# A nanobody against a DUF4252 domain-containing protein

Our target was a DUF4252 domain-containing protein from a Gammaproteobacteria bacterium.

Target sequence: MQTAKQTTPQVIAACALTVFANWAAAAENHPGYVDFADLRGLVDAEPVVEVTLREPLLRLVTEAIPEEDVEAAGFVSRLLNVRLHVYEDIVGDVTEVATTMNELSAGLEEDGWERVVRVRDDDDQVDIFLNFSEDDAEVYGIALMVVSEDGEVVLGNIVGNIRMEDISALGRRFDIEELAEFHEEMEEEDRR

Starting nanobody, numbered sequentially along the chain: QVQLQESGGGLVQPGGSLRLSCAASGFTSGIFMMRWYRQAPGEEREFVAFIAVYSGTTNYADSVKGRFTISRDNGKNTLYLQMNSLKPEDTAVYFCVAYTLRSPSSWGQGTQVTVSS

The structures and binding effects here are all predictions, and may be mistaken.

## Around target T100 and E103

We began with S55N+Y99S. In the binder's CDR2, S55 hydrogen-bonded to target E103, while Y99 in CDR3 rested against target D38. Compared with the starting sequence, our baseline, this design showed a large loss of predicted affinity. It had no reliable pose to explain why.

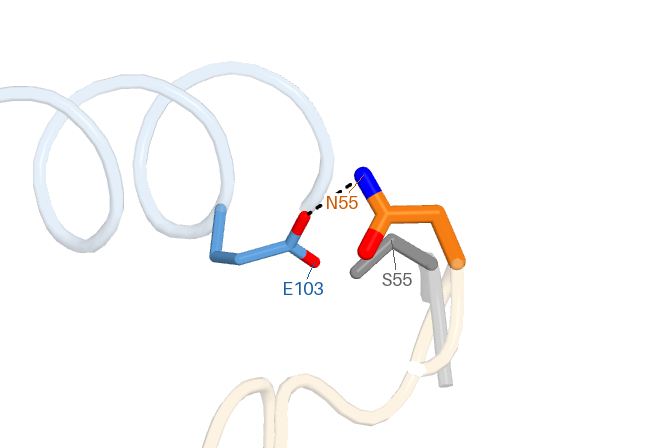
S55N beside target E103, with the old side chain gray, the new one orange and target residues blue. Dashes in these pictures mark polar contacts in a single prediction; some don't hold up in repeat predictions, and the text doesn't count them.

Next came M33Q+A52S. In CDR1, M33 lay against target T100 and E103, and A52 in CDR2 also met E103. The models suggested this variant might well bind far more tightly, and it became the baseline. Q33 hydrogen-bonded to T100, S52 stayed against E103, and binder Y99 and P104 reached target T100 and A37, respectively. Polar groups probably suited this polar patch, though neither mutation was tested alone.

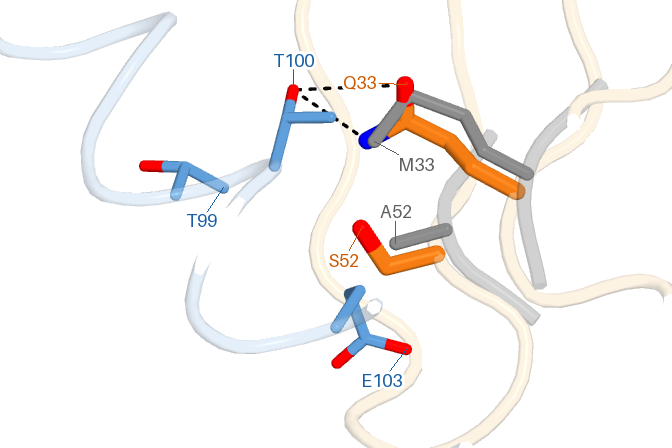
M33Q+A52S with target T99, T100 and E103.

S55T+L101T changed the serine bonded to target E103 and a CDR3 leucine touching target L104, G107, L108 and D111. Versus the new baseline, it was predicted to bind far worse. T101 gained a hydrogen bond to D111 but left L104, and T55 only grazed E103. The new bond perhaps could not repay those losses.

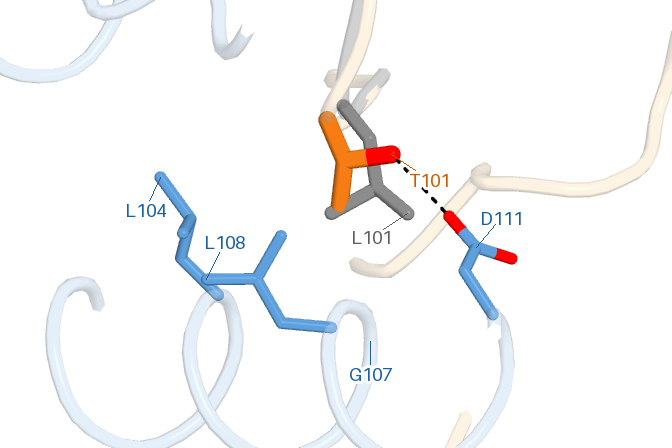
L101T with target L104, G107, L108 and D111.

## The acidic contacts at target D35, D38 and E96

In R35Y+Y99F, the outgoing arginine had formed a salt bridge with target E96, hydrogen-bonded to T100 and touched L42; the tyrosine had met target D38 and T100. Relative to the baseline, computed affinity fell steeply. No dependable pose emerged, but tyrosine could not have supplied arginine's positive charge.

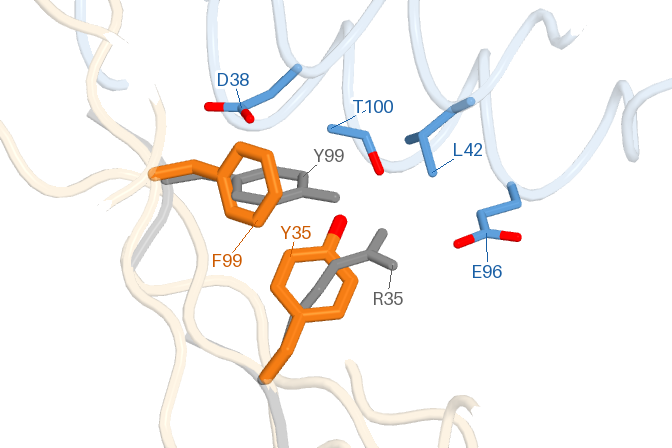
R35Y+Y99F laid onto the baseline pose, with target D38, L42, E96 and T100.

F50H+P104G replaced a CDR2 ring lying against target E96 and T99, and a CDR3 proline against target D35 and A37. As modelled, this variant might well bind far less tightly. Its placement was uncertain, though glycine may have loosened the loop.

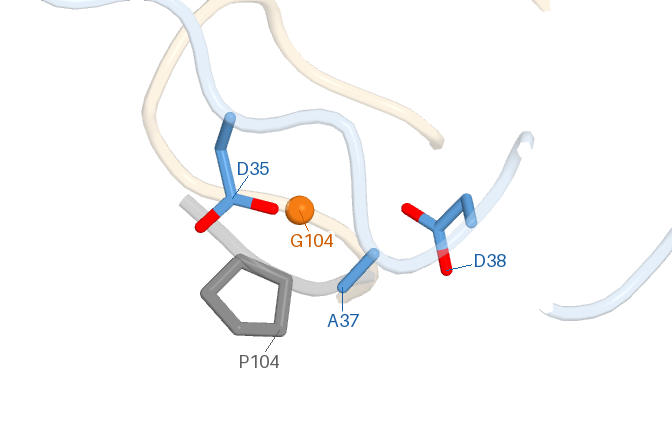
P104G laid onto the baseline pose, with target D35, A37 and D38.

What about L101Q+P104R? This changed the same proline, plus the leucine nestled against target L104 and L108. Against the baseline, it was expected to bind much worse. Without a settled pose, we could only suspect that glutamine suited those leucines poorly.

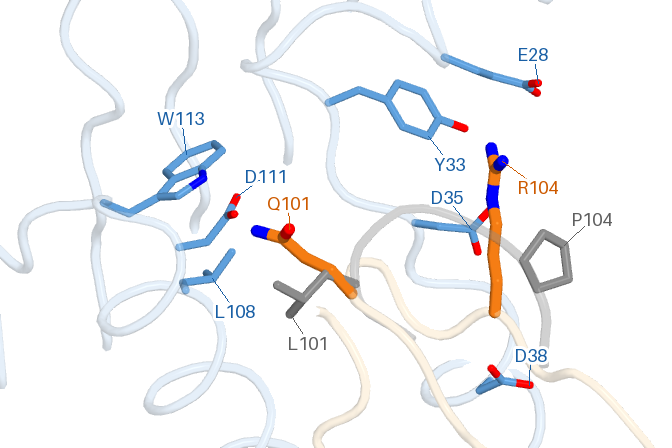
L101Q+P104R laid onto the baseline pose, with target residues including D35, D38, L108 and D111.

## CDR3 and the target's leucines

Y99F+L101I changed the ring against target D38 and T100, and the leucine spanning target L104 to D111. Compared with the baseline, this design showed a gain in predicted affinity, and both mutations were carried forward. F99 added contact with target L42. I101 kept L104, G107 and a backbone hydrogen bond to target D35, but gave up L108 and D111. Hydrophobic packing against L42 may have helped, although we could not divide the credit.

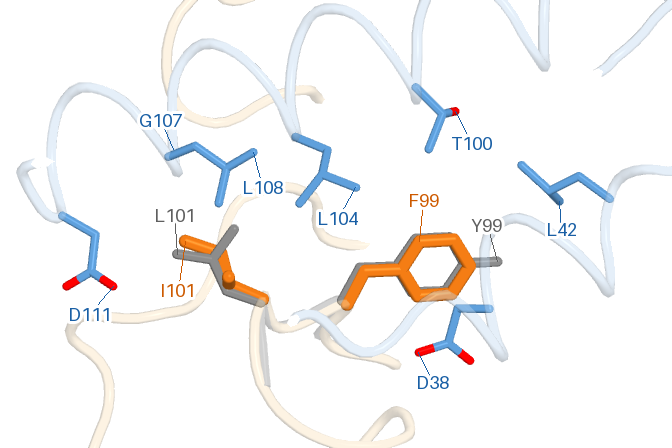
Y99F+L101I with target D38, L42, T100, L104, G107, L108 and D111.

## The aromatic rings and their neighbours

Then came F32L+Y54S. In CDR1, F32 leaned on target E103 and L104, while Y54 in CDR2 covered target E103, A106, G107 and E110. The prediction was that this variant might well bind far more weakly than the new baseline. Its pose was unresolved, but smaller side chains would plausibly cover less of the helix.

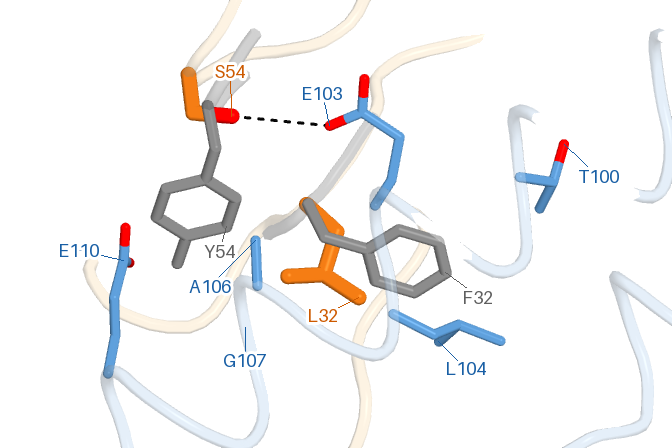
F32L+Y54S with target T100, E103, L104, A106, G107 and E110.

F50N+T100R changed the ring on target T99 and the binder's own T100, which only brushed target D35 and D38. Versus the baseline, it was computed to bind far worse. Neither new residue held a lasting contact, and despite gains elsewhere, binder Q33 and V53 lost hydrogen bonds to the target. Simply placing arginine near acids was apparently not enough.

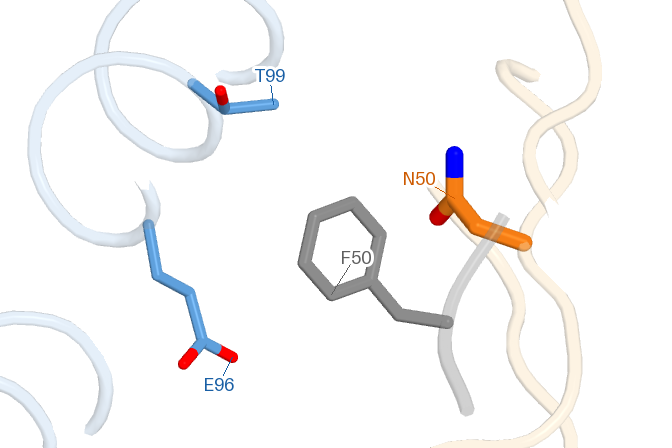
F50N with target E96 and T99.

S52G+F99N altered the serine against target E103 and the ring against target D38, L42 and T100. Predicted affinity dropped far below the baseline's. G52 scarcely reached E103, and N99 traded the ring's packing for a hydrogen bond to D38. Binder V53 and Y54 also lost backbone bonds to E103, suggesting a loosened CDR2 grip.

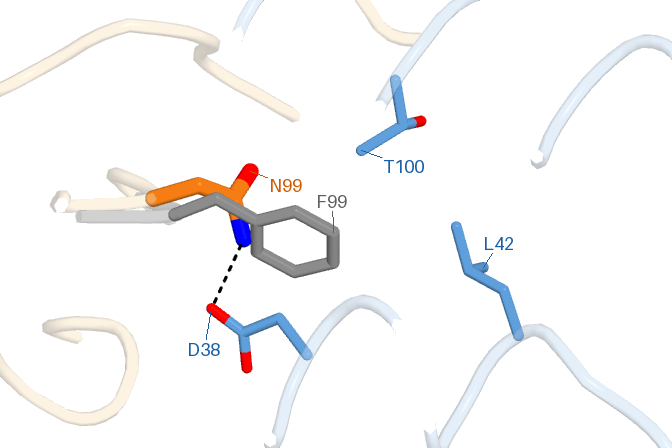
F99N with target D38, L42 and T100.

S52V+Y54W enlarged the serine beside target E103 and the tyrosine stretching from there to E110. By prediction, this variant might well bind much less tightly. No trustworthy pose was found, so crowding against the helix remained a guess.

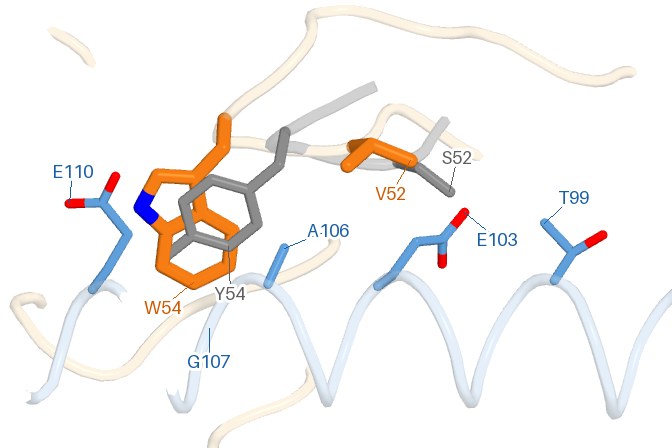
S52V+Y54W with target T99, E103, A106, G107 and E110.

F32N+F99D replaced the ring on target E103 and L104, and the ring on target D38, L42 and T100. Versus the baseline, modelled binding was far worse. The binder could not be placed reliably, but losing hydrophobic cover and bringing an acid toward D38 were both plausible costs.

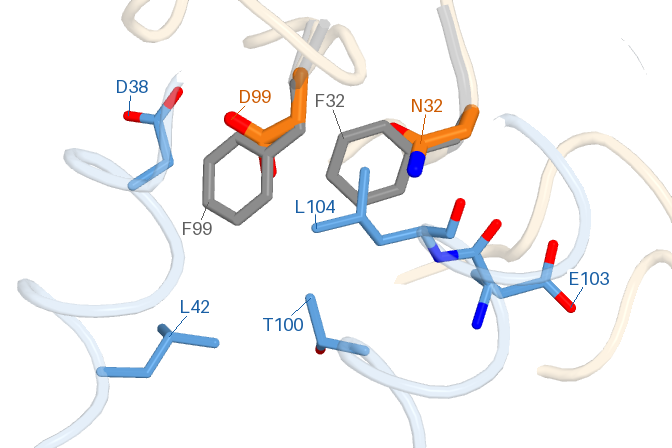
F32N+F99D laid onto the baseline pose, with target D38, L42, T100, E103 and L104.

## Target D38 and the helix from E96 to D111

We turned to R35K+S105W. Binder R35 paired with target E96 and also met L42 and T100, while S105 in CDR3 hydrogen-bonded to target D38. Compared with the baseline, this design showed a large computed loss of affinity, and no clear pose. Lysine kept the charge but perhaps lacked arginine's reach, and tryptophan removed the serine hydroxyl.

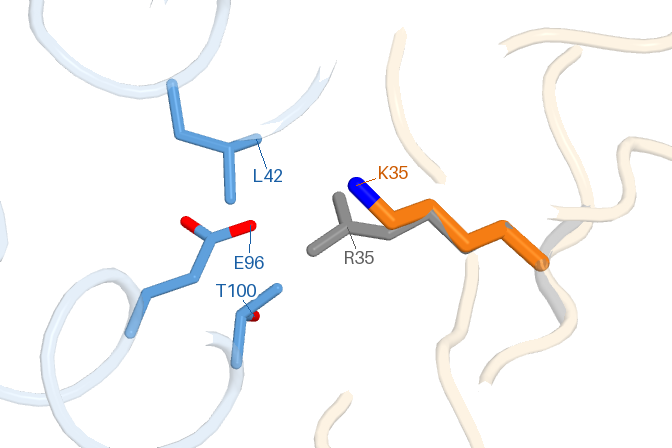
R35K laid onto the baseline pose, with target L42, E96 and T100.

S52D+Y54W revisited the serine touching target E103 and the tyrosine lying along that helix. The models indicated it might well bind far less tightly than the baseline. The geometry was uncertain, although aspartate could have been repelled by E103.

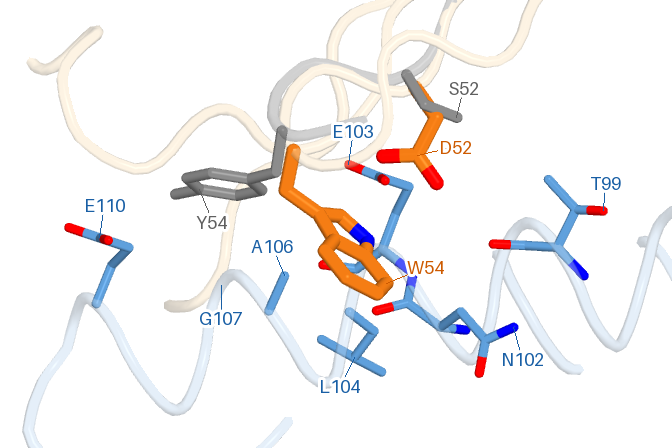
S52D+Y54W laid onto the baseline pose, with target residues including T99, E103, A106 and E110.

In F50K+S52Y, the old residues had touched target T99 and E103, respectively. Against the baseline, the design was predicted to bind much worse. K50 formed a salt bridge with target E96, and Y52 spread over target T99, T100 and E103, hydrogen-bonding to T100. But binder R35 lost its bridge to E96, and Q33 its bond to T100. The newcomers seemed to displace existing partners.

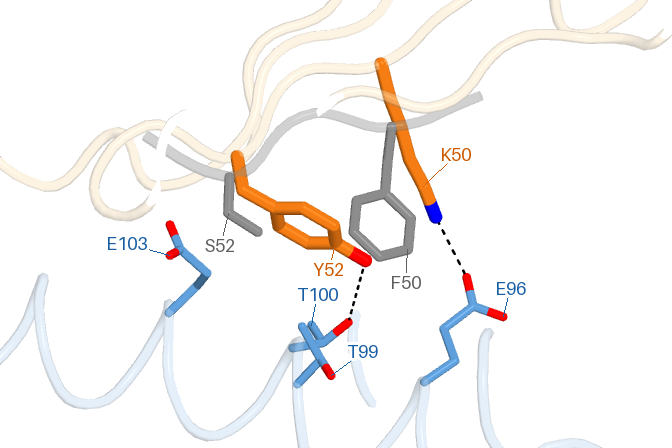
F50K+S52Y with target E96, T99, T100 and E103.

F50T+Y54D exchanged the ring on target T99 and the ring running from target E103 to E110. Relative to the baseline, predicted affinity fell sharply. T50 made no stable contact, while D54 kept target A106 but sat near E110, where like charges probably repelled.

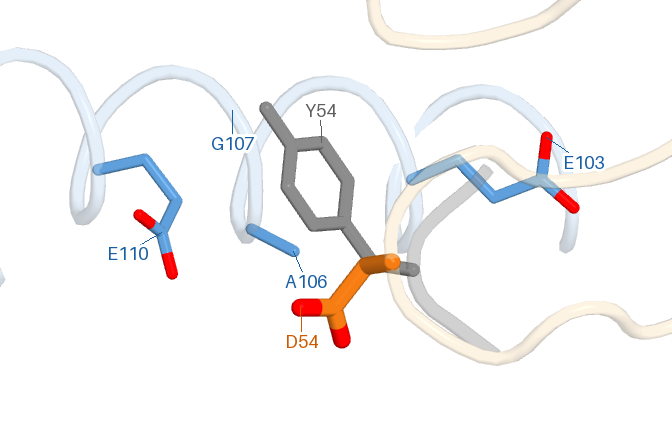
Y54D with target E103, A106, G107 and E110.

S52F+I101L changed the serine on target E103 and the isoleucine on target L104 and G107. As computed, this variant might well bind far more weakly than the baseline. L101 regained target L108 and D111, and F52 covered target T99, T100 and E103, yet binder Q33 and R35 lost their hydrogen bonds to T100. Since leucine had served in earlier baselines, the bulky ring was the likelier cause.

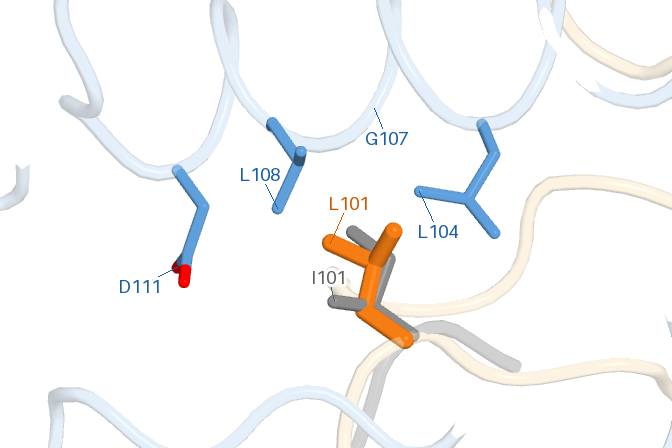
I101L with target L104, G107, L108 and D111.

## The whole interface

The best design overall carried M33Q+A52S+Y99F+L101I. It was predicted to bind far better than the start, with a confidently modelled interface.

Final sequence: QVQLQESGGGLVQPGGSLRLSCAASGFTSGIFQMRWYRQAPGEEREFVAFISVYSGTTNYADSVKGRFTISRDNGKNTLYLQMNSLKPEDTAVYFCVAFTIRSPSSWGQGTQVTVSS

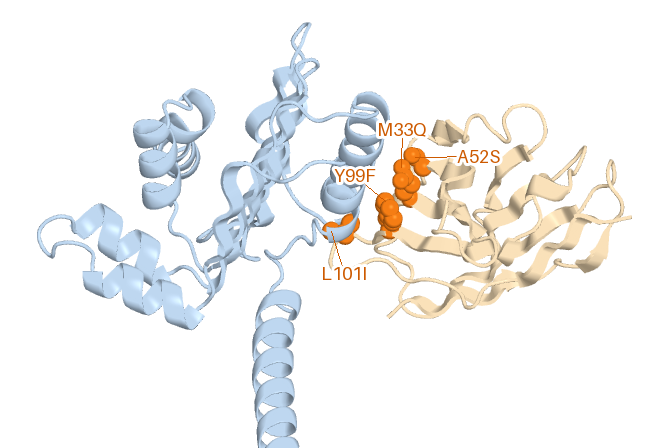
The final complex, with the target pale blue, the binder pale orange and side chains that differ from the start as orange spheres.

So what did this target want from a binder? Remember that mutations came in pairs, so individual preferences were inferences. Along the target helix, the predictions favored binder Q33 and R35 hydrogen-bonding to target T100, with R35 also pairing with target E96. Around target E103, they favored small serines at binder positions 52 and 55, alongside CDR2 backbone bonds, and the aromatic cover of F32, F50 and Y54.

In CDR3, they favored hydrophobic F99 and I101, facing target L42 and L104, with S105 bonded to target D38. Binder P104 rested on target D35, and R102, never varied, bonded to the target backbone around E28 to Y33.

The predictions argued against bulk or glycine at binder position 52, polar replacements for the rings or I101, and acids near the target's acids. Above all, they disfavored new contacts made at the expense of the network around target E96, T100 and E103.